# Mutating a minibinder against the small subunit of bacterial acetolactate synthase

Our target, the small subunit of bacterial acetolactate synthase: MLQLNKLVDVIHAKDHSTDDAITRELALFKVGCSVEERTEVLQITEVFRGKTVDISEATITIEATGTTEKMDALESLLSKFDLKEMVRTGKVVMARGNEPT

Our starting minibinder: GEEEEEELLPAVRKLLRAFLEIMKDSNYSRKEKRERMEVFMKILFNFVGIEPDEEAIPEFAEAALSLLDSEDDEEAVDKLLELFRRAFEARRQ

Predicted starting complex, target first:
């Protein structure tokens, strides 16, 4: 009993906070915008350090990488326009420092 | 009104937090950061549907620059949100 309780305590103490992990996500946003709106869409892209990966007469497609919070922020800003499509990978997680994931 | 503020402020807070994180992680010069902070303030006004307050934009940019050195990220976000809120209320009238 004594040894078994120590094992259980060690197992529970190993539970990690996911808040300490590195998380990253990639997203693509296909934004429908008029010629007048194009400047603002490009400014949002620049401020959020995204990349324009496609431009047509009616759309701009933006690639962004970073935290889920950054992707959520971009989605909110771009929803003002005609956000035609959005694809997000979901977060990829790795433990910080020398800790194993 | 109160309904608009209750709906908009959490979204604006998230945008401010995301923006500050980007500026803190960047290698931009101070001049480049100021320029982006001014553009970001205009983006925020457009997001909430109000014309940019040209007098508030430089004030916001200087405040944001001074807060990049802050070790308390949530305090920095709170201060910027308050500056934005005051500018928003002034323009709503």
């Amino acid at each position: 009993m004594l040894q078994l309780n120590k094992l259980v305590d060690v197992i529970h103490a190993k539970d990690h906070s996911t808040d300490d992990a590195i998380t990253r996500e990639l997203a693509l946003f296909k934004v429908g915008c008029s010629v007048e709106e194009r400047t603002e869409v490009l400014q949002i892209t620049e401020v959020f350090r995204g990349k324009t990966v496609d431009i047509s007469e009616a759309t701009i497609t933006i690639e962004a990488t970073g935290t889920t919070e950054k992707m959520d922020a971009l989605e909110s800003l771009l929803s003002k326009f005609d956000l035609k499509e959005m694809v997000r990978t979901g977060k990829v997680v790795m433990a910080r420092g020398n800790e194993p994931t | 009104g109160e309904e608009e503020e209750e709906e908009l402020l959490p979204a604006v807070r998230k945008l401010l937090r995301a923006f500050l994180e980007i500026m803190k992680d960047s290698n931009y010069s101070r001049k480049e950061k100021r320029e982006r902070m001014e553009v970001f303030m205009k983006i925020l006004f457009n997001f909430v549907g109000i014309e940019p307050d040209e007098e508030a934009i430089p004030e916001f940019a200087e405040a944001a620059l001074s807060l990049l050195d802050s070790e308390d990220d949530e305090e920095a976000v709170d201060k910027l949100l308050e500056l934005f809120r005051r500018a928003f209320e002034a323009r709503r009238q």

All structures here are predictions, and every verdict on binding is computed from them rather than measured.

## S26→E

We begin with binder loop residue S26, which grazes the target's R49. With glutamate there, predicted affinity falls. E26 forms a salt bridge with R49, but the binder's I22 and Y28 lose their hold on that arginine, and binder R36 ends up near its like charge. The bridge probably costs more than it returns.

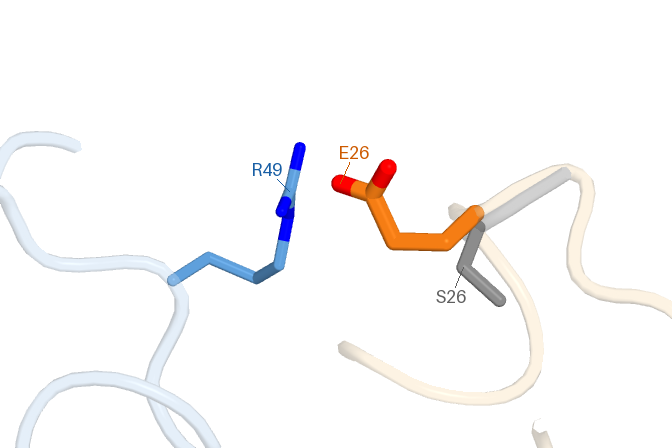
S26→E beside target R49, with the old side chain gray, the new one orange and target residues blue. These views use one predicted model apiece and draw its polar contacts as dashes; the text follows the consensus of the predictions, so the two can differ.

## I22→H/N46→L

Binder I22, in helix 1, rests against target F48, R49 and K70. N46, in helix 2, touches target E40 and makes a backbone hydrogen bond to K80. Predicted affinity hardly moves. H22 retains F48 and trades its other contacts for a hydrogen bond to target V47's backbone, while L46 preserves the asparagine's contacts. The starting design remains the incumbent, our best so far.

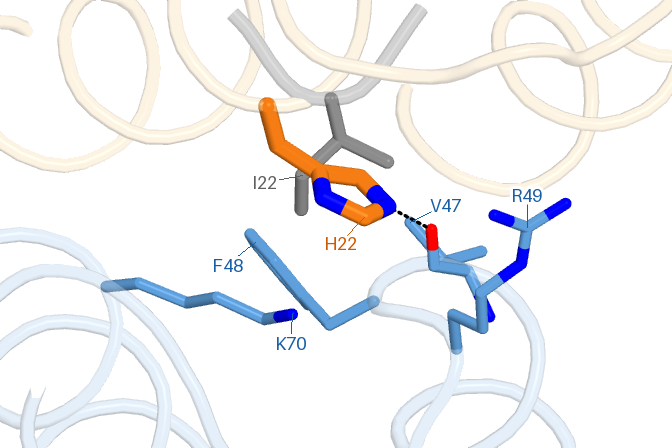
I22→H with target V47, F48, R49 and K70.

## V39→A

V39, in the binder's helix 2, leans on target Q43 and V47. Trimming it leaves predicted affinity about level. Alanine reaches only Q43, so the V47 contact seems dispensable, perhaps because other binder residues cover it.

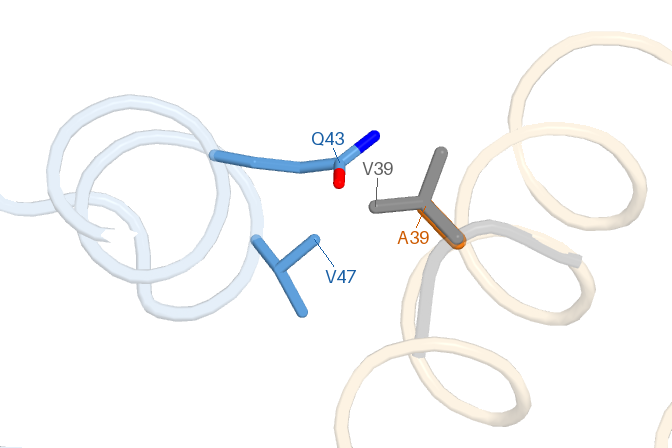
V39→A with target Q43 and V47.

## M23→A

In helix 1, binder M23 only brushes target V47. Predicted affinity falls sharply. Alanine makes no lasting contact, binder F40 loses target F48, and binder R36 picks up hydrogen bonds to the target backbone. Methionine may support the side chains that form the interface.

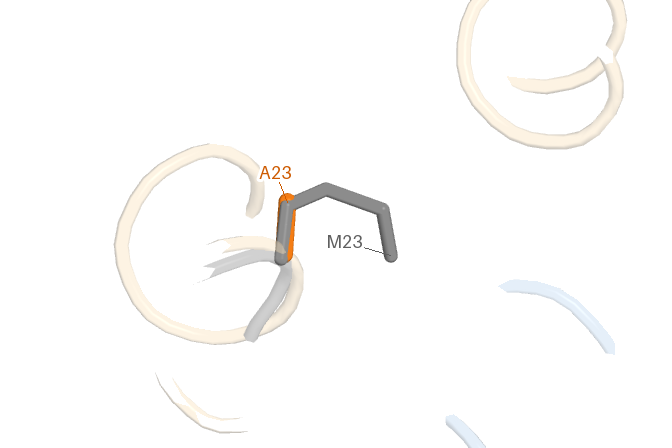
M23→A, with the earlier binder overlaid on the mutant's pose.

## E21→R

Binder E21, also in helix 1, has no persistent target contact. When we reverse its charge, predicted affinity rises. R21 has no steady partner either, but nearby binder R17 now forms a salt bridge with target E69. Removing a negative charge plausibly suits this acidic spot. This mutant becomes the incumbent, and we carry R21 forward.

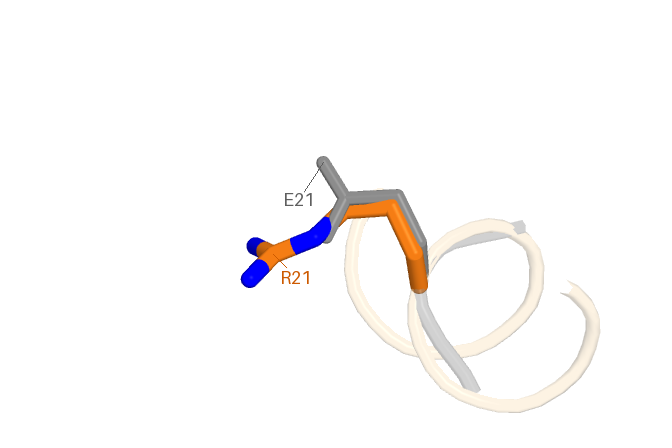
E21→R, with no target residue close enough to draw.

## R17→H/N46→D

Binder R17 holds that bridge to target E69, and in the incumbent N46 hydrogen-bonds to target E40. Here predicted affinity falls steeply, and no reliable complex emerges. Aspartate may be repelled by E40, though we cannot separate that from the change at 17.

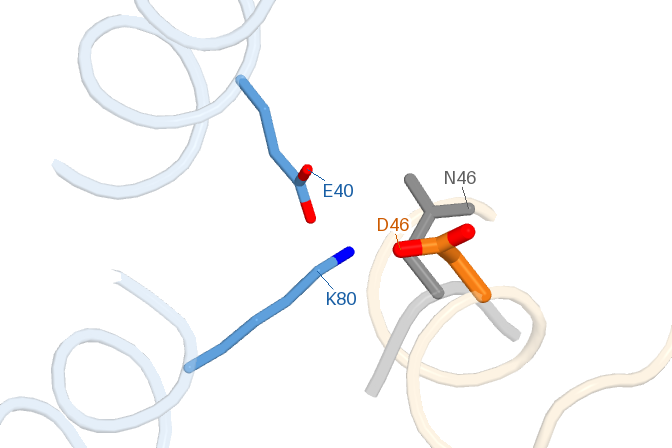
N46→D near target E40 and K80, overlaid on the incumbent's pose.

## S26→N/I43→M

Binder S26 skims target R49, while I43, in helix 2, nestles among target Q43, I44, V47 and L77. The result is a large fall in predicted affinity, with the binder's placement uncertain. Methionine may fit that largely hydrophobic hollow poorly, but the loop mutation could contribute.

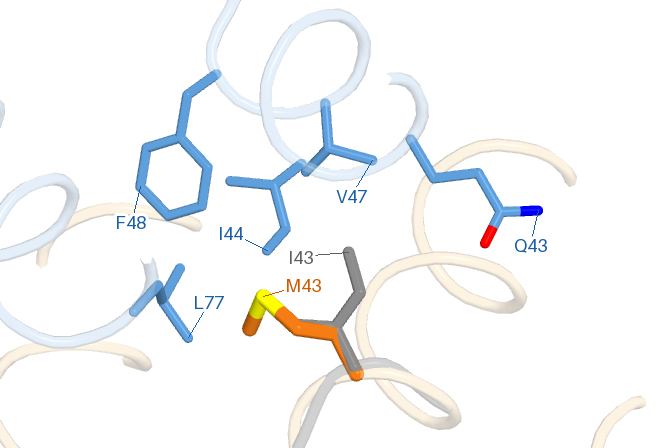
I43→M among target Q43, I44, V47, F48 and L77, overlaid on the incumbent's pose.

## N46→D/F47→M

These neighbors in the binder's helix 2 meet target E40 and L77, respectively. Predicted affinity falls a long way, and the model settles on no convincing arrangement. D46 has now accompanied this result twice, which strengthens our suspicion of charge repulsion without isolating it.

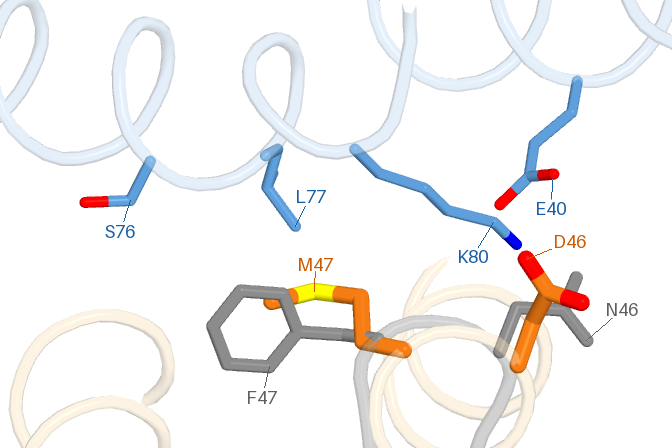
N46→D/F47→M with target E40, S76, L77 and K80, overlaid on the incumbent's pose.

## L15→A/R36→K

Binder L15, in helix 1, lies against target A73 and L77, and R36, in helix 2, pairs with target E46. Predicted affinity holds roughly steady. A15 still reaches L77 and K36 keeps the salt bridge, which may be enough. The incumbent stays.

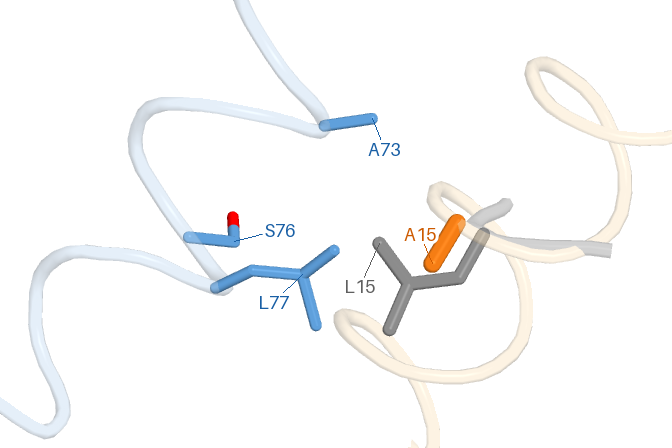
L15→A with target A73, S76 and L77.

## F19→Y/Y28→L

F19, in the binder's helix 1, contacts target V47, and loop residue Y28 lies along target R49. For this pair, predicted affinity falls. Y19 adds contact with target F48 and a hydrogen bond to V47's backbone. But L28 scarcely reaches R49, binder I22 loses it, and binder R17's bridge to E69 disappears. Those losses apparently outweigh the gains.

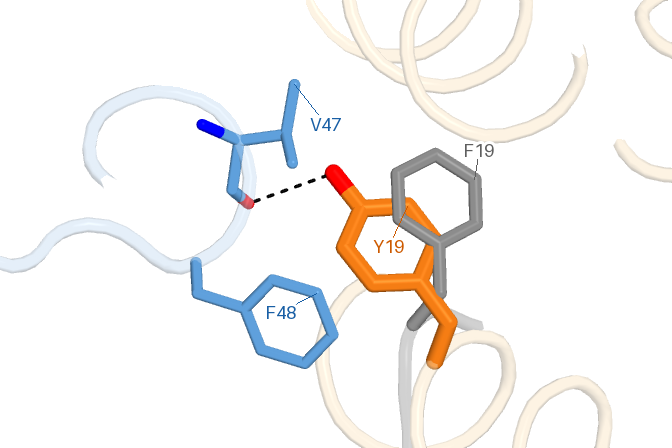
F19→Y with target V47 and F48.

## A18→N/R36→N

Binder A18, in helix 1, sits just within reach of target F48, E69 and A73, while R36 bridges to target E46. We see predicted affinity fall heavily, with no trustworthy docking. Asparagine could crowd position 18, and it cannot supply a positive charge at 36. Either might be responsible.

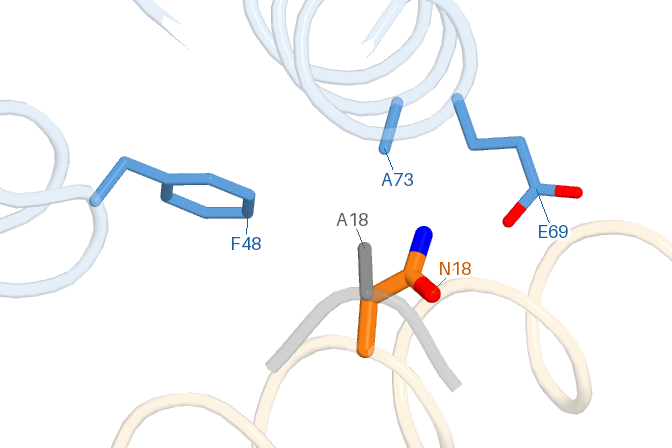
A18→N with target F48, E69 and A73.

## F40→E/F47→Y

In helix 2, binder F40 covers target V47 and F48, and binder F47 touches L77. Predicted affinity falls dramatically, and the binder moves to a different pose. Its new glutamate pairs with target R38, while Y47 lies along target K51 through I55. Placing a charge against the original hydrophobic patch is a likely cause.

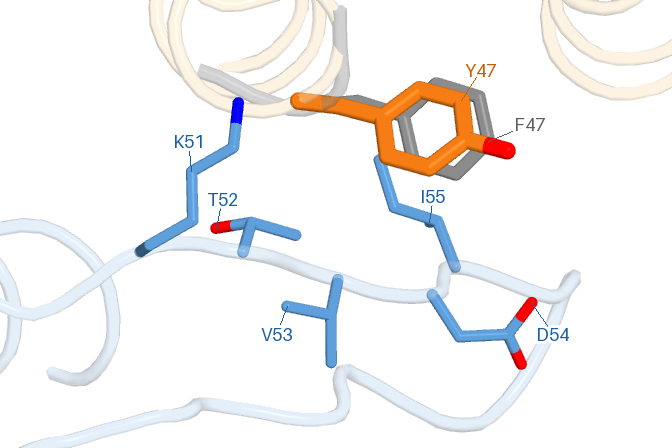
F47→Y with target K51 through I55, the earlier binder overlaid on the mutant's pose.

## R36→Y

Now we change only binder R36, the salt-bridge partner of target E46. Predicted affinity falls markedly. Tyrosine still touches E46 and hydrogen-bonds to it, but it is uncharged. Since lysine was tolerated, positive charge seems to be what matters here.

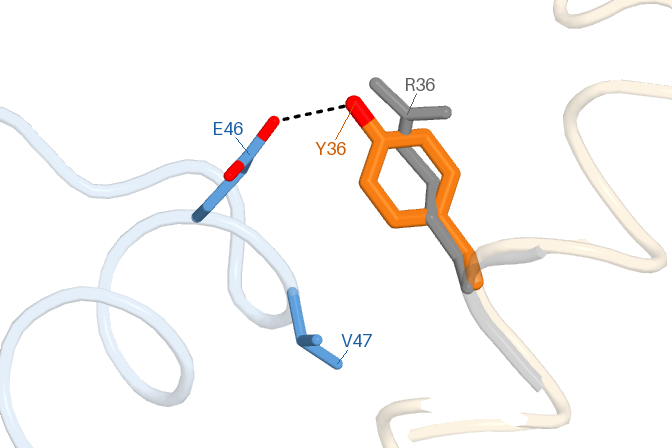
R36→Y with target E46 and V47.

## Y28→E/F40→M

Binder Y28 flanks target R49, and F40 spans target V47 and F48. Down goes predicted affinity, by a wide margin. E28 forms a salt bridge with R49, M40 keeps only V47, and binder F19 takes up contact with F48. The new bridge apparently cannot make up for replacing both rings.

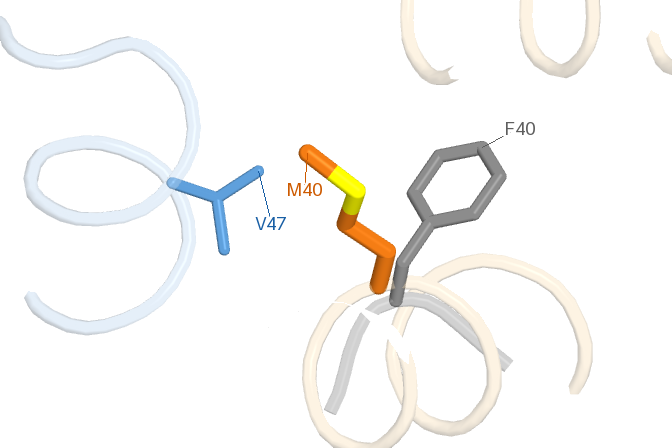
F40→M with target V47, the earlier binder overlaid on the mutant's pose.

## F40→W/F47→Y

Binder F40 sits over target V47 and F48, and F47 over L77. This combination brings a steep fall in predicted affinity. W40 keeps both partners and adds L77, which Y47 also touches, yet binder R17 loses target E69 and binder N46 loses its packing against E40. The bulkier indole may nudge the helices out of position.

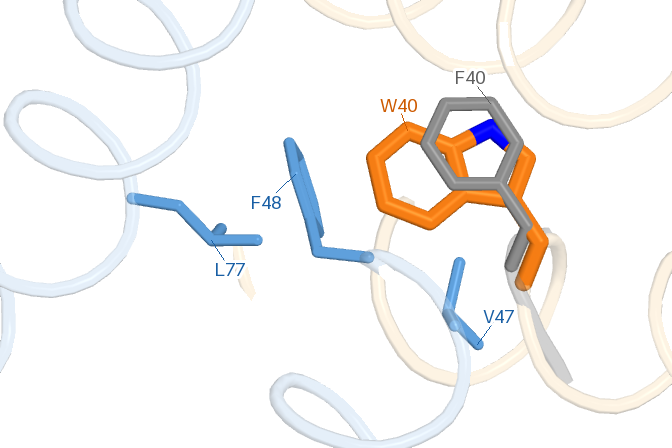
F40→W with target V47, F48 and L77.

## F40→A/I43→V

Binder F40 and I43 share target V47, with F40 also reaching F48 and I43 reaching Q43, I44 and L77. With both shortened, predicted affinity falls. A40 retains only V47, V43 holds only I44 and L77, and binder R17's bridge to E69 is gone. The hydrophobic center is probably underfilled, even though binder F19 now meets F48.

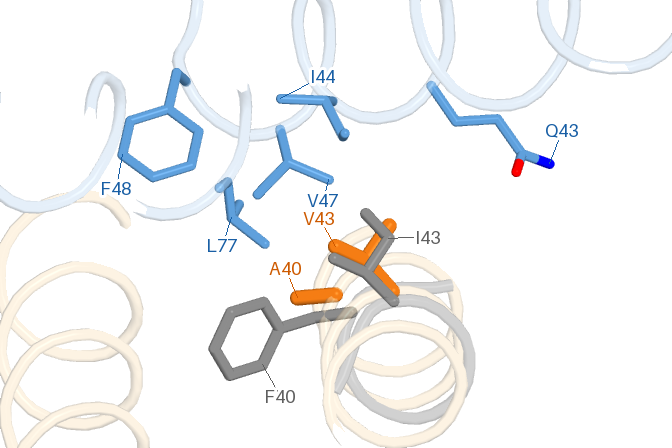
F40→A/I43→V with target Q43, I44, V47, F48 and L77.

## F19→R/S26→D

Binder F19 presses on target V47, and S26 lightly contacts target R49. Predicted affinity falls far below the incumbent's, and no dependable pose appears. Burying arginine by a hydrophobic patch is probably costly, although an acid at 26 was also unfavorable on its own.

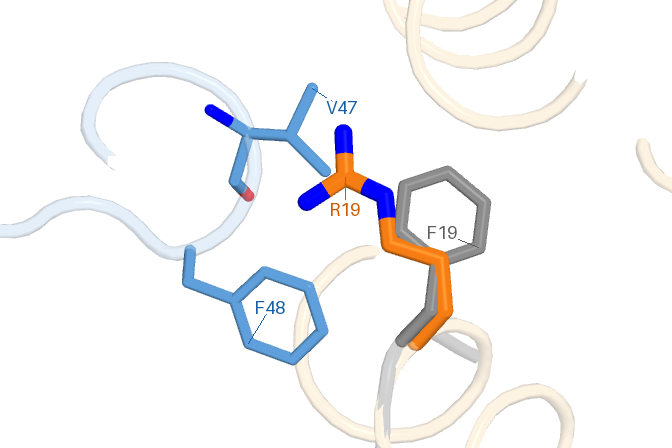
F19→R with target V47 and F48, overlaid on the incumbent's pose.

## R17→H/F47→Y

Binder R17 pairs with target E69, and F47 rests on target L77. Together, these mutations make predicted affinity rise, giving us a new incumbent. H17 hydrogen-bonds to E69, binder A18 gains a backbone hydrogen bond to that same residue, and Y47 keeps L77. The shorter histidine may let helix 1 settle closer, but neither mutation is tested alone. Both appeared in weaker mutants, which points to their partners there, D46 and the F40 replacements.

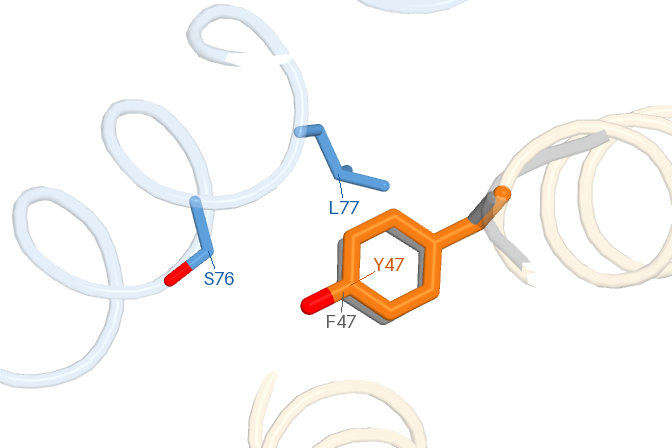
F47→Y with target S76 and L77.

## What this target wants

Our best design carries R17→H/E21→R/F47→Y, with a confidently modelled interface and higher predicted affinity than the start: GEEEEEELLPAVRKLLHAFLRIMKDSNYSRKEKRERMEVFMKILFNYVGIEPDEEAIPEFAEAALSLLDSEDDEEAVDKLLELFRRAFEARRQ

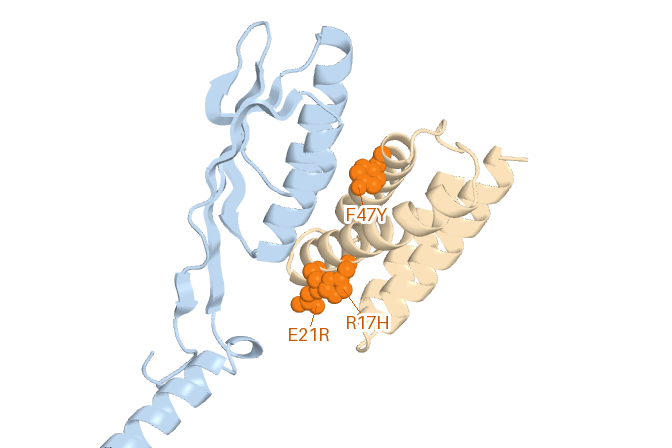
The final complex, with the target pale blue, the binder pale orange and the mutated side chains as orange spheres.

The predictions favor a closely fitted hydrophobic center over target I44, V47, F48 and L77. On the binder, that means F19, F40 and I43, with M23 in support and an aromatic ring at 47. Every mutant that replaces F40 or I43 has lower predicted affinity, though each also carries another mutation. Positions 15, 22 and 39 appear more forgiving.

Around that center, the models prefer a positive side chain at binder 36 facing target E46. Near target E69, they favor a hydrogen-bonding residue at 17, a small one at 18, and arginine over glutamate at 21. Target R49 seems best served by the binder's Y28 and I22.

The predictions argue against charges in the hydrophobic center, resizing F40, and aspartate at 46 beside target E40. They also discourage acids in the loop facing R49, where a new salt bridge seems to cost more in packing than it gains.